Client: A lone methionine sits among the alanines of a mostly helical site on my target, a DUF1330 domain-containing protein from Pseudomonas. What would suit that surface in a nanobody?

The target sequence is: MGCAYVVGHFSVKDERKWEAYRAQVPATIDAFGGMIVFRGEKVRDLAGGCSEEGVVVIKFPDIEALNNWNASAMYQALIPLRQEASVMTLTAYQE

The starting nanobody is: QVQLQESGGGLVQAGGSLRLSCAASGRTFNIFFMGWFRQAPGKEREFVAAIFLPNDFPYDADSVKGRFAISRDNAKNTVYLQMNSLKPEDTAVYYCAAIVISRGGSRPRGREYWGQGTQVTVSS

Structure prediction before any mutation:
């Protein structure tokens, strides 16, 4: 089947905790064959609105890999840090 | 490829302390994470504490903040969970977990390994 993607929209609440979270996340996604394919800052809304300031897109080889990453002990352990560091929405998509 | 052995569980009165150990053996060279989860009867398994090995960063769940401390003995591939000020709600089976990157095949994959669990019972 096709690749799968996580799209995260976020705003940072605590910069130091955010950097700690960001430092750990690449190893977790790499362990499941994923990679960050885009990071960006919002410039403006063109239609509709997203209140969050930043975006990250993570590519996985398939939906199984994405699901395994999200359920993994290593990523699950980062969720409390993520919640202290940011307001974030993560949504999974499949090609 | 990786075996995890927990020890140190038991029965303790509220306010007491226990120290759990988890020793990793086998092919341990690519362990990224070692940590503890717990599961009480009728509840979902929940995160307790972990060390993220690439950065040697310890982290605890809010429910145990200030009471539990995780540490590591790198020479022995062992993590410890010091549990202080125990409460009856800490009663659970405590599981050690480790993540290893598998480098076989066409792309790397993470693999989770789990111990058999050690019972911690806190009486009031």
């Amino acid at each position: 089947m096709g690749c799968a993607y996580v799209v995260g929209h976020f705003s940072v609440k605590d910069e130091r905790k955010w950097e700690a979270y960001r430092a750990q996340v690449p190893a977790t996604i790499d362990a499941f064959g994923g990679m960050i394919v885009f990071r960006g800052e919002k410039v403006r809304d063109l239609a509709g609105g997203c209140s969050e300031e930043g975006v990250v897109v993570i590519k996985f080889p398939d939906i199984e890999a994405l699901n395994n990453w999200n359920a993994s002990a290593m990523y699950q352990a980062l969720i409390p840090l993520r919640q202290e560091a940011s307001v974030m929405t993560l949504t999974a998509y499949q090609e | 490829q990786v075996q995890l052995q927990e020890s140190g569980g038991g029965l303790v009165q509220a306010g007491g302390s226990l120290r759990l150990s988890c020793a990793a053996s086998g092919r341990t060279f690519n362990i990224f994470f070692m940590g503890w989860f717990r599961q009480a009867p009728g509840k979902e398994r929940e995160f307790v504490a972990a060390i993220f090995l690439p950065n040697d960063f310890p982290y605890d769940a809010d429910s145990v903040k200030g009471r539990f401390a995780i540490s590591r003995d790198n020479a022995k591939n062992t993590v410890y969970l010091q549990m202080n000020s125990l409460k009856p709600e800490d009663t659970a089976v405590y599981y050690c977990a480790a993540i290893v990157i598998s480098r076989g095949g066409s792309r790397p994959r993470g693999r989770e390994y789990w111990g058999q669990g050690t019972q911690v019972t806190v009486s009031s």

Consultant: Every structure here is a computed model of the pair, and every outcome a prediction, not a measurement. Mutations are all in the binder, numbered sequentially rather than by an antibody scheme. The baseline is the best design so far, and a mutant's changes carry forward only if it beats that design.

Client: How does I101F/R109K/E112D fare?

Consultant: These are CDR3 positions, whose contacts are unknown because the starting design has no reliable placement on the target. The mutant scores below the start. Its placement is also uncertain, so contacts offer no explanation.

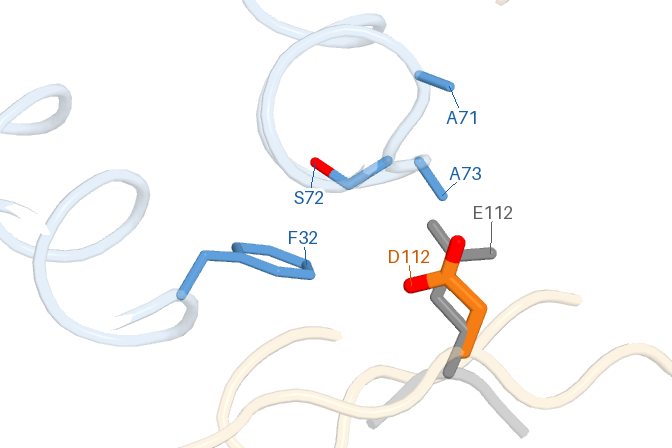
E112D is shown near target Ser72 and Ala73, with the old side chain gray, the new one orange and target residues blue. In every panel, a dashed line is a polar contact in that particular model; some don't hold up in repeat predictions, and the text doesn't count them.

Client: And R109S/G110N/E112R, in the same loop?

Consultant: Again there are no dependable starting contacts. This mutant is inferior by the score, and rearranging the loop's charges leaves the binding mode unresolved.

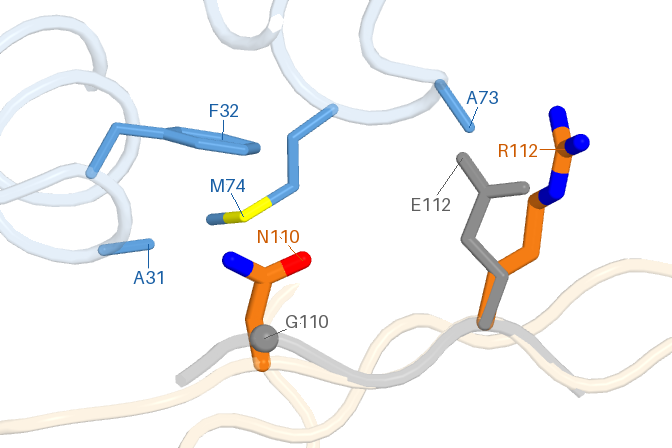
G110N/E112R is shown near target Phe32 and Ala73, with the old binder overlaid on the new pose.

Client: What about N55F?

Consultant: Asn55, in CDR2, has no identifiable partner. The score is essentially unchanged, and the aromatic ring brings no settled pose. The start remains the baseline.

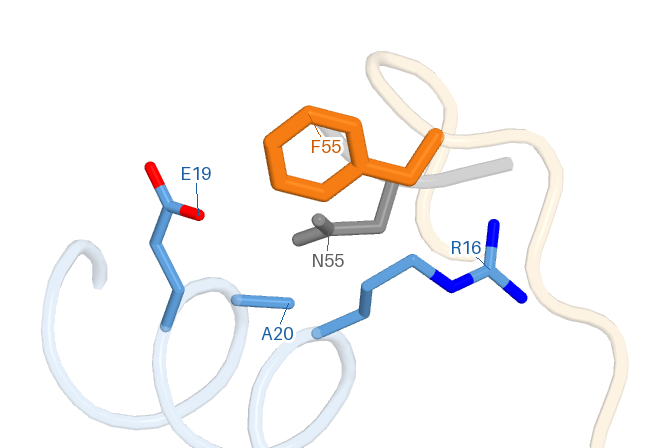
N55F appears beside target Arg16, Glu19 and Ala20, with the old binder overlaid on the new pose.

Client: What happens with F32Y/P54I/G110A?

Consultant: This changes a residue in each CDR, none with known contacts. The modelled interface improves, and the mutant becomes the baseline. A credible pose emerges: Ala110 rests against target Phe32, Ile54 grazes target Ala27, and Tyr32 has no consistent partner. Added nonpolar surface may help, but no single mutation can take the credit.

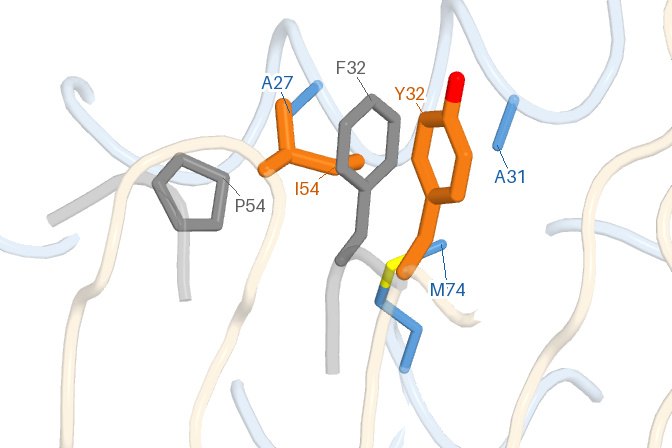
F32Y/P54I is shown with target Ala27, Ala31 and Met74.

Client: How about P108R?

Consultant: Pro108 in CDR3 brushes target Asp30, Ala31 and Gly33. The mutant scores level with the baseline and is not kept. Arg108 forms a salt bridge with target Asp30, and CDR2 gains packing. Perhaps the cost of stripping water from the charges offsets those gains.

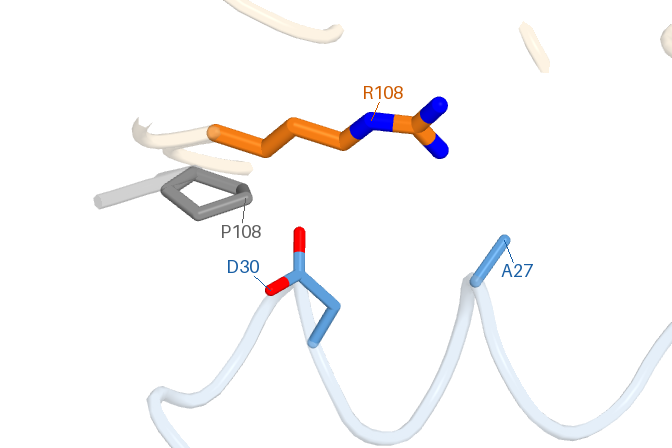
P108R appears with target Ala27 and Asp30, with the old binder overlaid on the new pose.

Client: And P58A?

Consultant: Pro58 in CDR2 makes no lasting contact with the target. The mutation is predicted to stabilize the complex and is carried forward. Ala58 makes none either, but its neighbours gain: Phe57 reaches target Ala20, and Tyr59 hydrogen-bonds to the backbone of target Leu81. Removing proline's constraint may let these rings settle better.

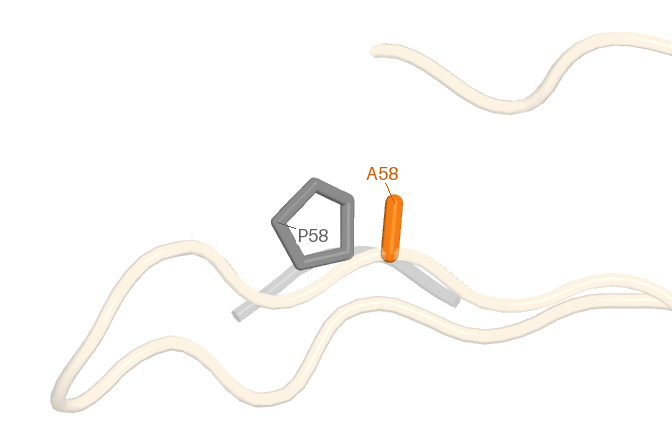
P58A is shown with no target residue close enough to draw.

Client: What does I99T/R107K/P108A do?

Consultant: In CDR3, Ile99 lies against target Ala73 and Met74, the site's methionine. Arg107 touches target Pro61, and Pro108 meets target Asp30 and Ala31. The score hardly moves, so the baseline stays. Thr99 keeps target Met74, Ala108 keeps target Ala31, and Lys107 disengages. A new backbone hydrogen bond between Ala110 and target Ala31 may compensate for the lost packing.

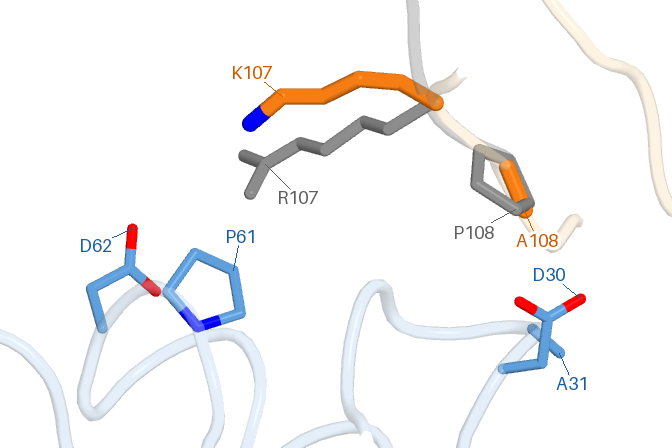
R107K/P108A is shown with target Asp30, Ala31, Pro61 and Asp62.

Client: What about I101S/S106G/P108A?

Consultant: Ile101 sits against target Ala31, Pro108 against target Asp30 and Ala31, and Ser106 has no regular partner. This mutant scores above the baseline and replaces it. Ser101 keeps the contact and adds a hydrogen bond to the backbone of target Ala31, while Ala108 only skims the surface and Gly106 stays free. In CDR1, Tyr32 now meets target Ala27 and Ala31 and hydrogen-bonds to target Asp30. A slimmer CDR3 plausibly makes room for it.

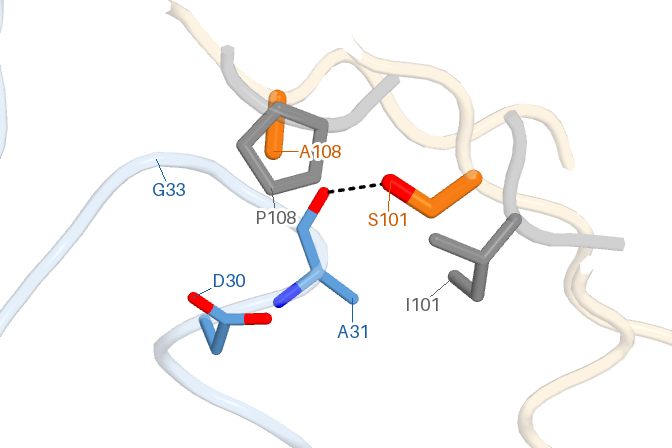
I101S/P108A appears beside target Asp30, Ala31 and Gly33.

Client: And I99T/S101I/R109S?

Consultant: Ile99 touches target Met74, Ser101 bonds to target Ala31, and Arg109 grazes that alanine. The modelled interface deteriorates. Thr99 and Ser109 preserve their positions' contacts, but Ile101 has no hydroxyl to bond with. Tyr32 loses target Asp30 and Ala31, and Ile54 loses target Ala27, despite gains elsewhere. Bulk at 101 is a suspect, though it is not isolated here.

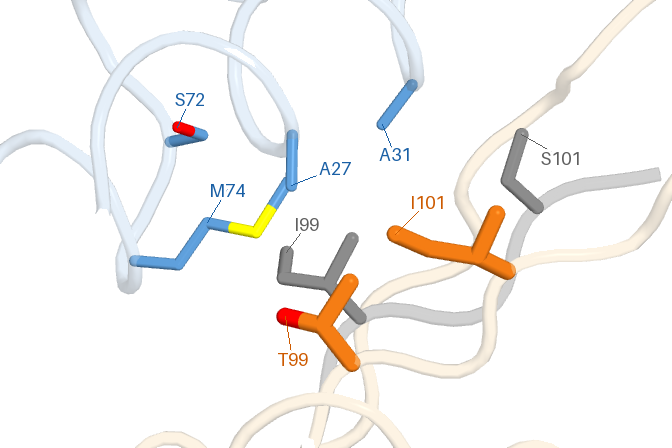
I99T/S101I is shown with target Ala27, Ala31 and Met74.

Client: How does F57I compare?

Consultant: Phe57 in CDR2 spans target Ala20, Gln24 and Leu81. The mutant scores far below the baseline. Ile57 reaches only target Gln24, Asn55 loses its hydrogen bond to that residue, and Tyr32 and Ile54 leave target Ala27. Hydrophobicity alone seems insufficient: the broad ring probably bridges helices that a shorter, branched side chain cannot.

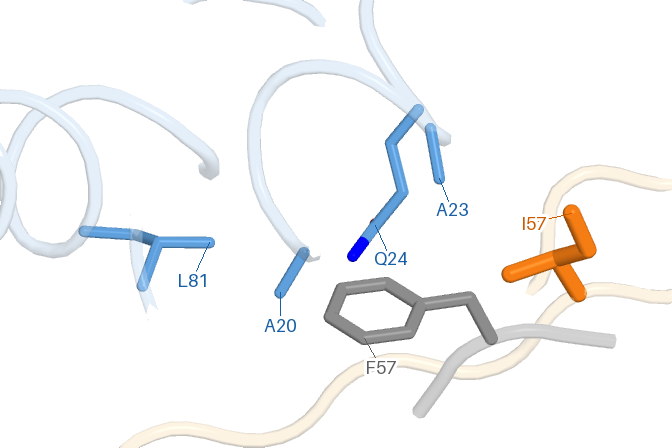
F57I appears among target Ala20, Ala23, Gln24 and Leu81.

Client: What about R107T?

Consultant: Arg107 leans on target Pro61 and forms a salt bridge with target Asp62. The result is about a tie, so arginine stays. Thr107 loses both partners, and Ser101 and Ala110 lose contacts with target Ala31 and Phe32, respectively. The salt bridge may be worth little, but the contacts do not explain why all these losses are tolerated.

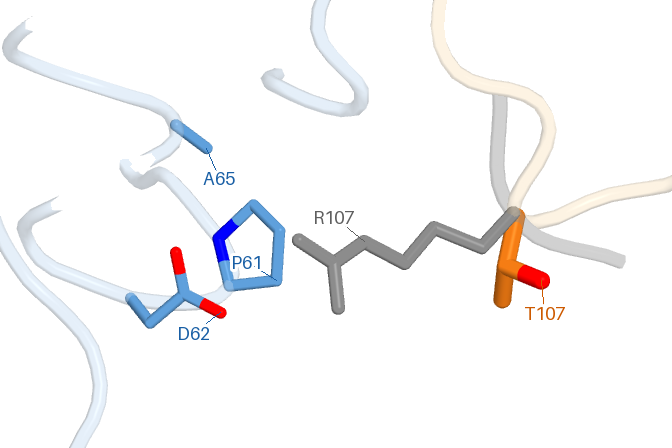
R107T is shown with target Pro61, Asp62 and Ala65.

Client: And S101I/S102T/R109S?

Consultant: Ser101 bonds to target Ala31, Arg109 brushes it, and Ser102 has no stable contact. This combination is predicted to destabilize the complex greatly. Ile101 touches the alanine without bonding, while contacts at 102 and 109 are unchanged. Tyr32 and Ile54 lose the same partners as in the earlier mutant carrying S101I, again suggesting crowding.

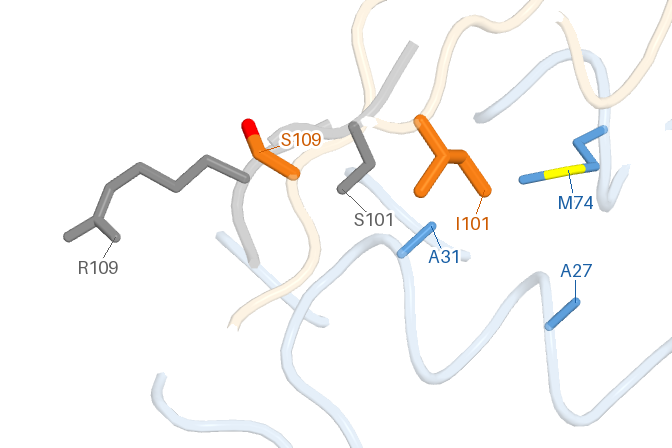
S101I/R109S appears with target Ala27, Ala31 and Met74.

Client: What happens with F29S/V100L/R109S?

Consultant: Phe29 in CDR1 and Val100 in CDR3 have no persistent partners, and Arg109 just reaches target Ala31. The mutant is superior by the score and becomes the baseline. The new side chains add no contacts. Elsewhere, Asn55 gains a hydrogen bond to the backbone of target Ala23, while Ala110 loses its backbone bond to target Ala31. The benefit may come through loop shape, but the contacts leave it unexplained.

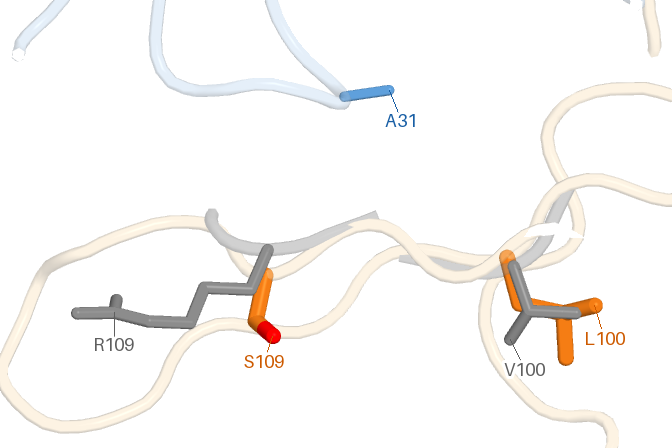
V100L/R109S is shown with target Ala31.

Client: How about Y59N/I99F/S101A?

Consultant: Tyr59 rests on target Leu81 and bonds to its backbone, Ile99 touches target Met74, and Ser101 bonds to target Ala31. The modelled interface deteriorates sharply, and the pose shifts. Asn59 bonds to the backbone of target Ala77, Phe99 meets target Ala31 and Met74, and Ala101 loses contact. Framework residues gain packing, but Tyr32 loses target Asp30 and Ala31. The changed sizes and missing hydroxyls may together unseat the loops.

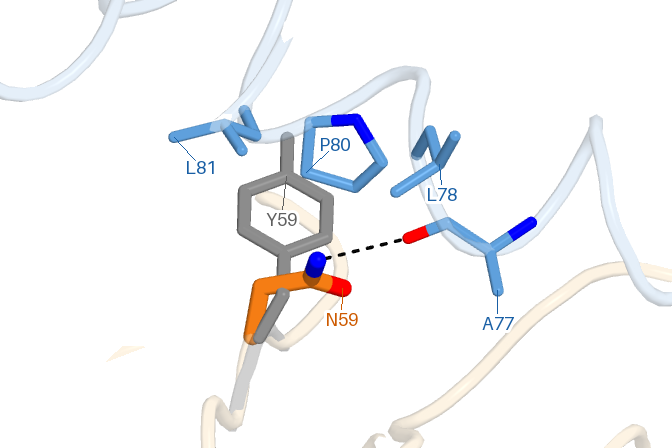
Y59N appears near target Ala77 and Leu81, with the old binder overlaid on the new pose.

Client: What does S101I do alone?

Consultant: Ser101 nestles against target Ala31, hydrogen-bonded to its backbone. The mutant is far inferior by the score. Ile101 retains the packing but not the bond, Tyr32 again loses target Asp30 and Ala31, and Ile54 loses target Ala27. This isolates position 101. Since R107T loses the serine's bond without penalty, isoleucine's bulk displacing other binder residues is the likelier cause.

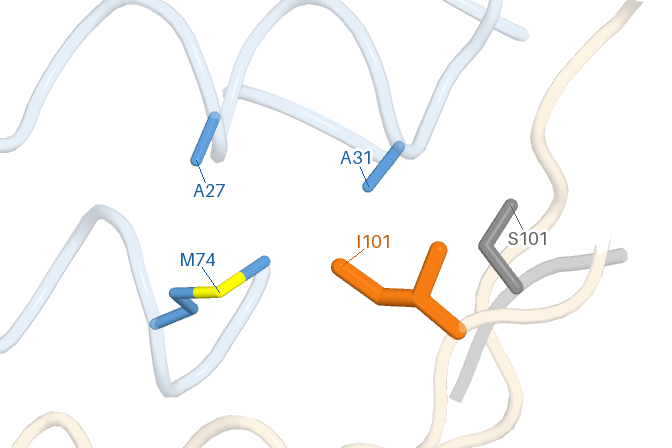
S101I is shown with target Ala27, Ala31 and Met74.

Client: And F33M/F52Y/N55S?

Consultant: Phe33 in CDR1 covers target Ala73, Met74 and Ala77. In CDR2, Phe52 meets target Met74 and Leu78, and Asn55 hydrogen-bonds to target Ala23 and Gln24. The mutant scores far below the baseline and can no longer be placed reliably. Losing a ring, adding a hydroxyl at a nonpolar patch and shortening a hydrogen-bonding side chain could each contribute.

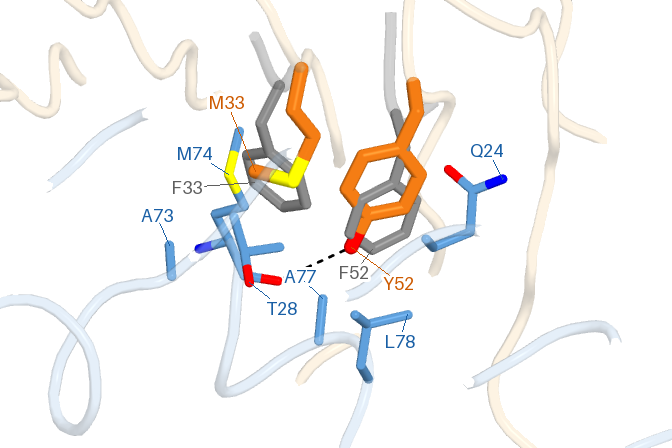
F33M/F52Y appears with target Ala73, Met74, Ala77 and Leu78.

Client: What about Y59F/R107K/E112Q?

Consultant: Tyr59 bonds to the backbone of target Leu81, Arg107 engages target Pro61 and Asp62, and Glu112 bonds to the backbone of target Ala73. These mutations are predicted to destabilize the complex. Gln112 keeps its bond, Lys107 disengages, and Phe59 lies on target Ala77 and Leu78 instead. As other mutants tolerate changes at 107, the missing tyrosine hydroxyl is the likeliest cause, though unproven.

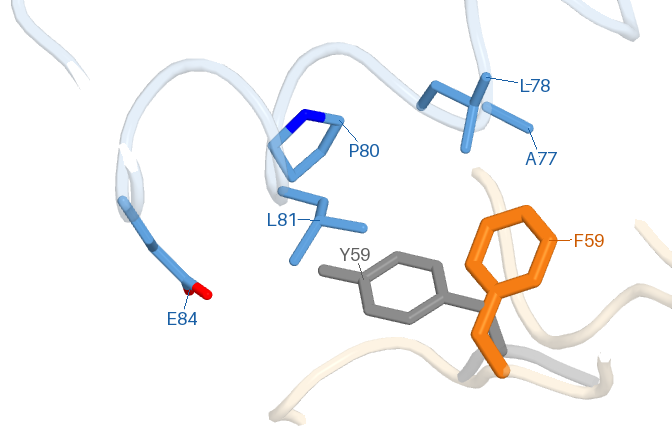
Y59F is shown among target Ala77, Leu78 and Leu81.

Client: How does Y32G/F33L/Y59S fare?

Consultant: Tyr32 covers target Ala27, Ala31 and Met74 and bonds to target Asp30. Phe33 lies along target Ala73, Met74 and Ala77, and Tyr59 holds target Leu81. By the score, this mutant is greatly inferior, and no trustworthy pose remains. Removing these rings together probably strips away too much complementary surface.

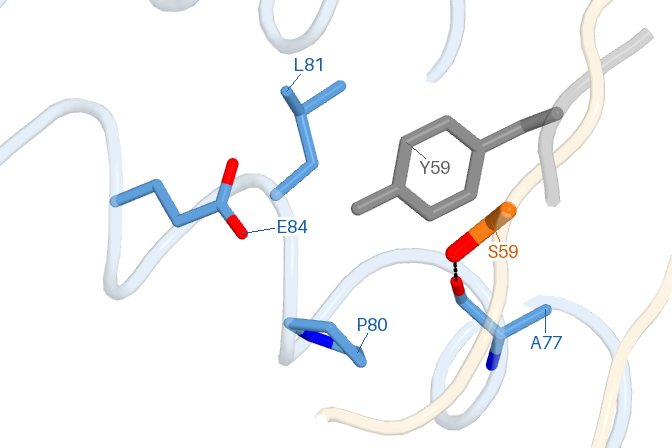
Y59S appears with target Ala77, Pro80, Leu81 and Glu84.

Client: And Y59R/R103A/E112T?

Consultant: Tyr59 and Glu112 bond to the target backbone at Leu81 and Ala73. Arg103 in CDR3 holds target Asp30 through a salt bridge and a backbone hydrogen bond. The mutant scores far below the baseline, with a pose too uncertain to read. Disrupting these polar links while placing a charge beside a leucine may be responsible, but the effects cannot be separated.

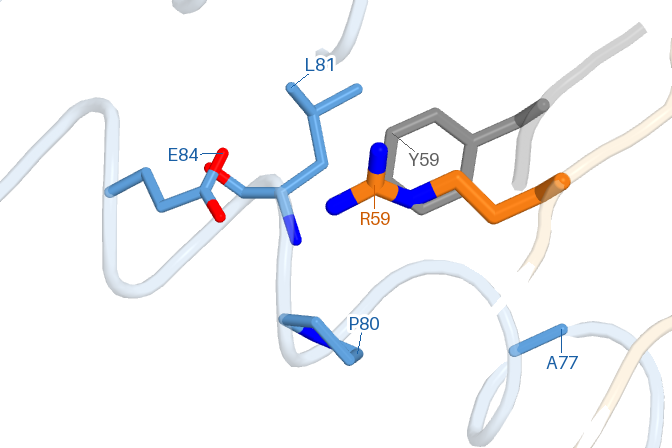
Y59R is shown with target Ala77, Pro80, Leu81 and Glu84.

Client: Which design is best overall?

Consultant: The one carrying F29S/F32Y/P54I/P58A/V100L/I101S/S106G/P108A/R109S/G110A. It scores far above the start, and its interface is predicted with confidence.

Its sequence is: QVQLQESGGGLVQAGGSLRLSCAASGRTSNIYFMGWFRQAPGKEREFVAAIFLINDFAYDADSVKGRFAISRDNAKNTVYLQMNSLKPEDTAVYYCAAILSSRGGGRASAREYWGQGTQVTVSS

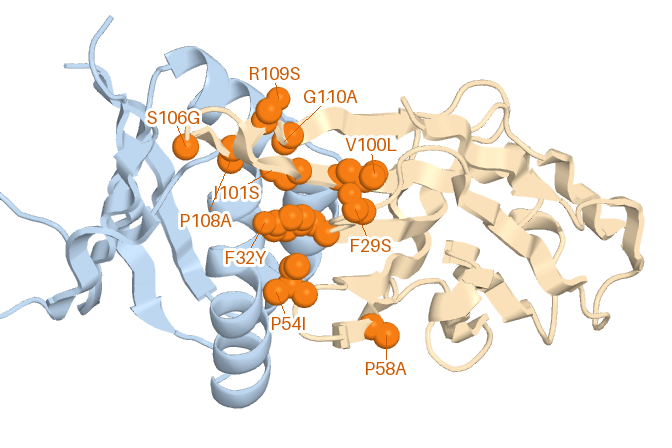
The whole final complex shows the target in pale blue and the binder in pale orange, with side chains that differ from the start as orange spheres.

Client: So what does this target want from a binder?

Consultant: The predictions favor aromatic cover for its alanine-rich helices. Binder Tyr32, Phe33 and Phe52, with Ile99, surround target Met74, while framework Phe37, Phe47 and Trp114 extend the cover over target Ala73 and Ala77. Binder Phe57, spanning target Ala20, Gln24 and Leu81, has the clearest individual case for a ring.

They also favor polar groups that reach the target backbone: binder Asn55, Tyr59, Ser101, Arg103 and Glu112 bond to target Ala23, Leu81, Ala31, Asp30 and Ala73, respectively, although most of that evidence comes from combined mutations. Small residues seem to help the loops seat, particularly alanine rather than proline at binder position 58 and serine at 101.

Salt bridges from binder positions 107 and 108 bring no evident predicted benefit. The changes to avoid, by these models, are isoleucine at 101 or 57 and combinations that remove Tyr59 or thin the aromatic cluster around the target's methionine.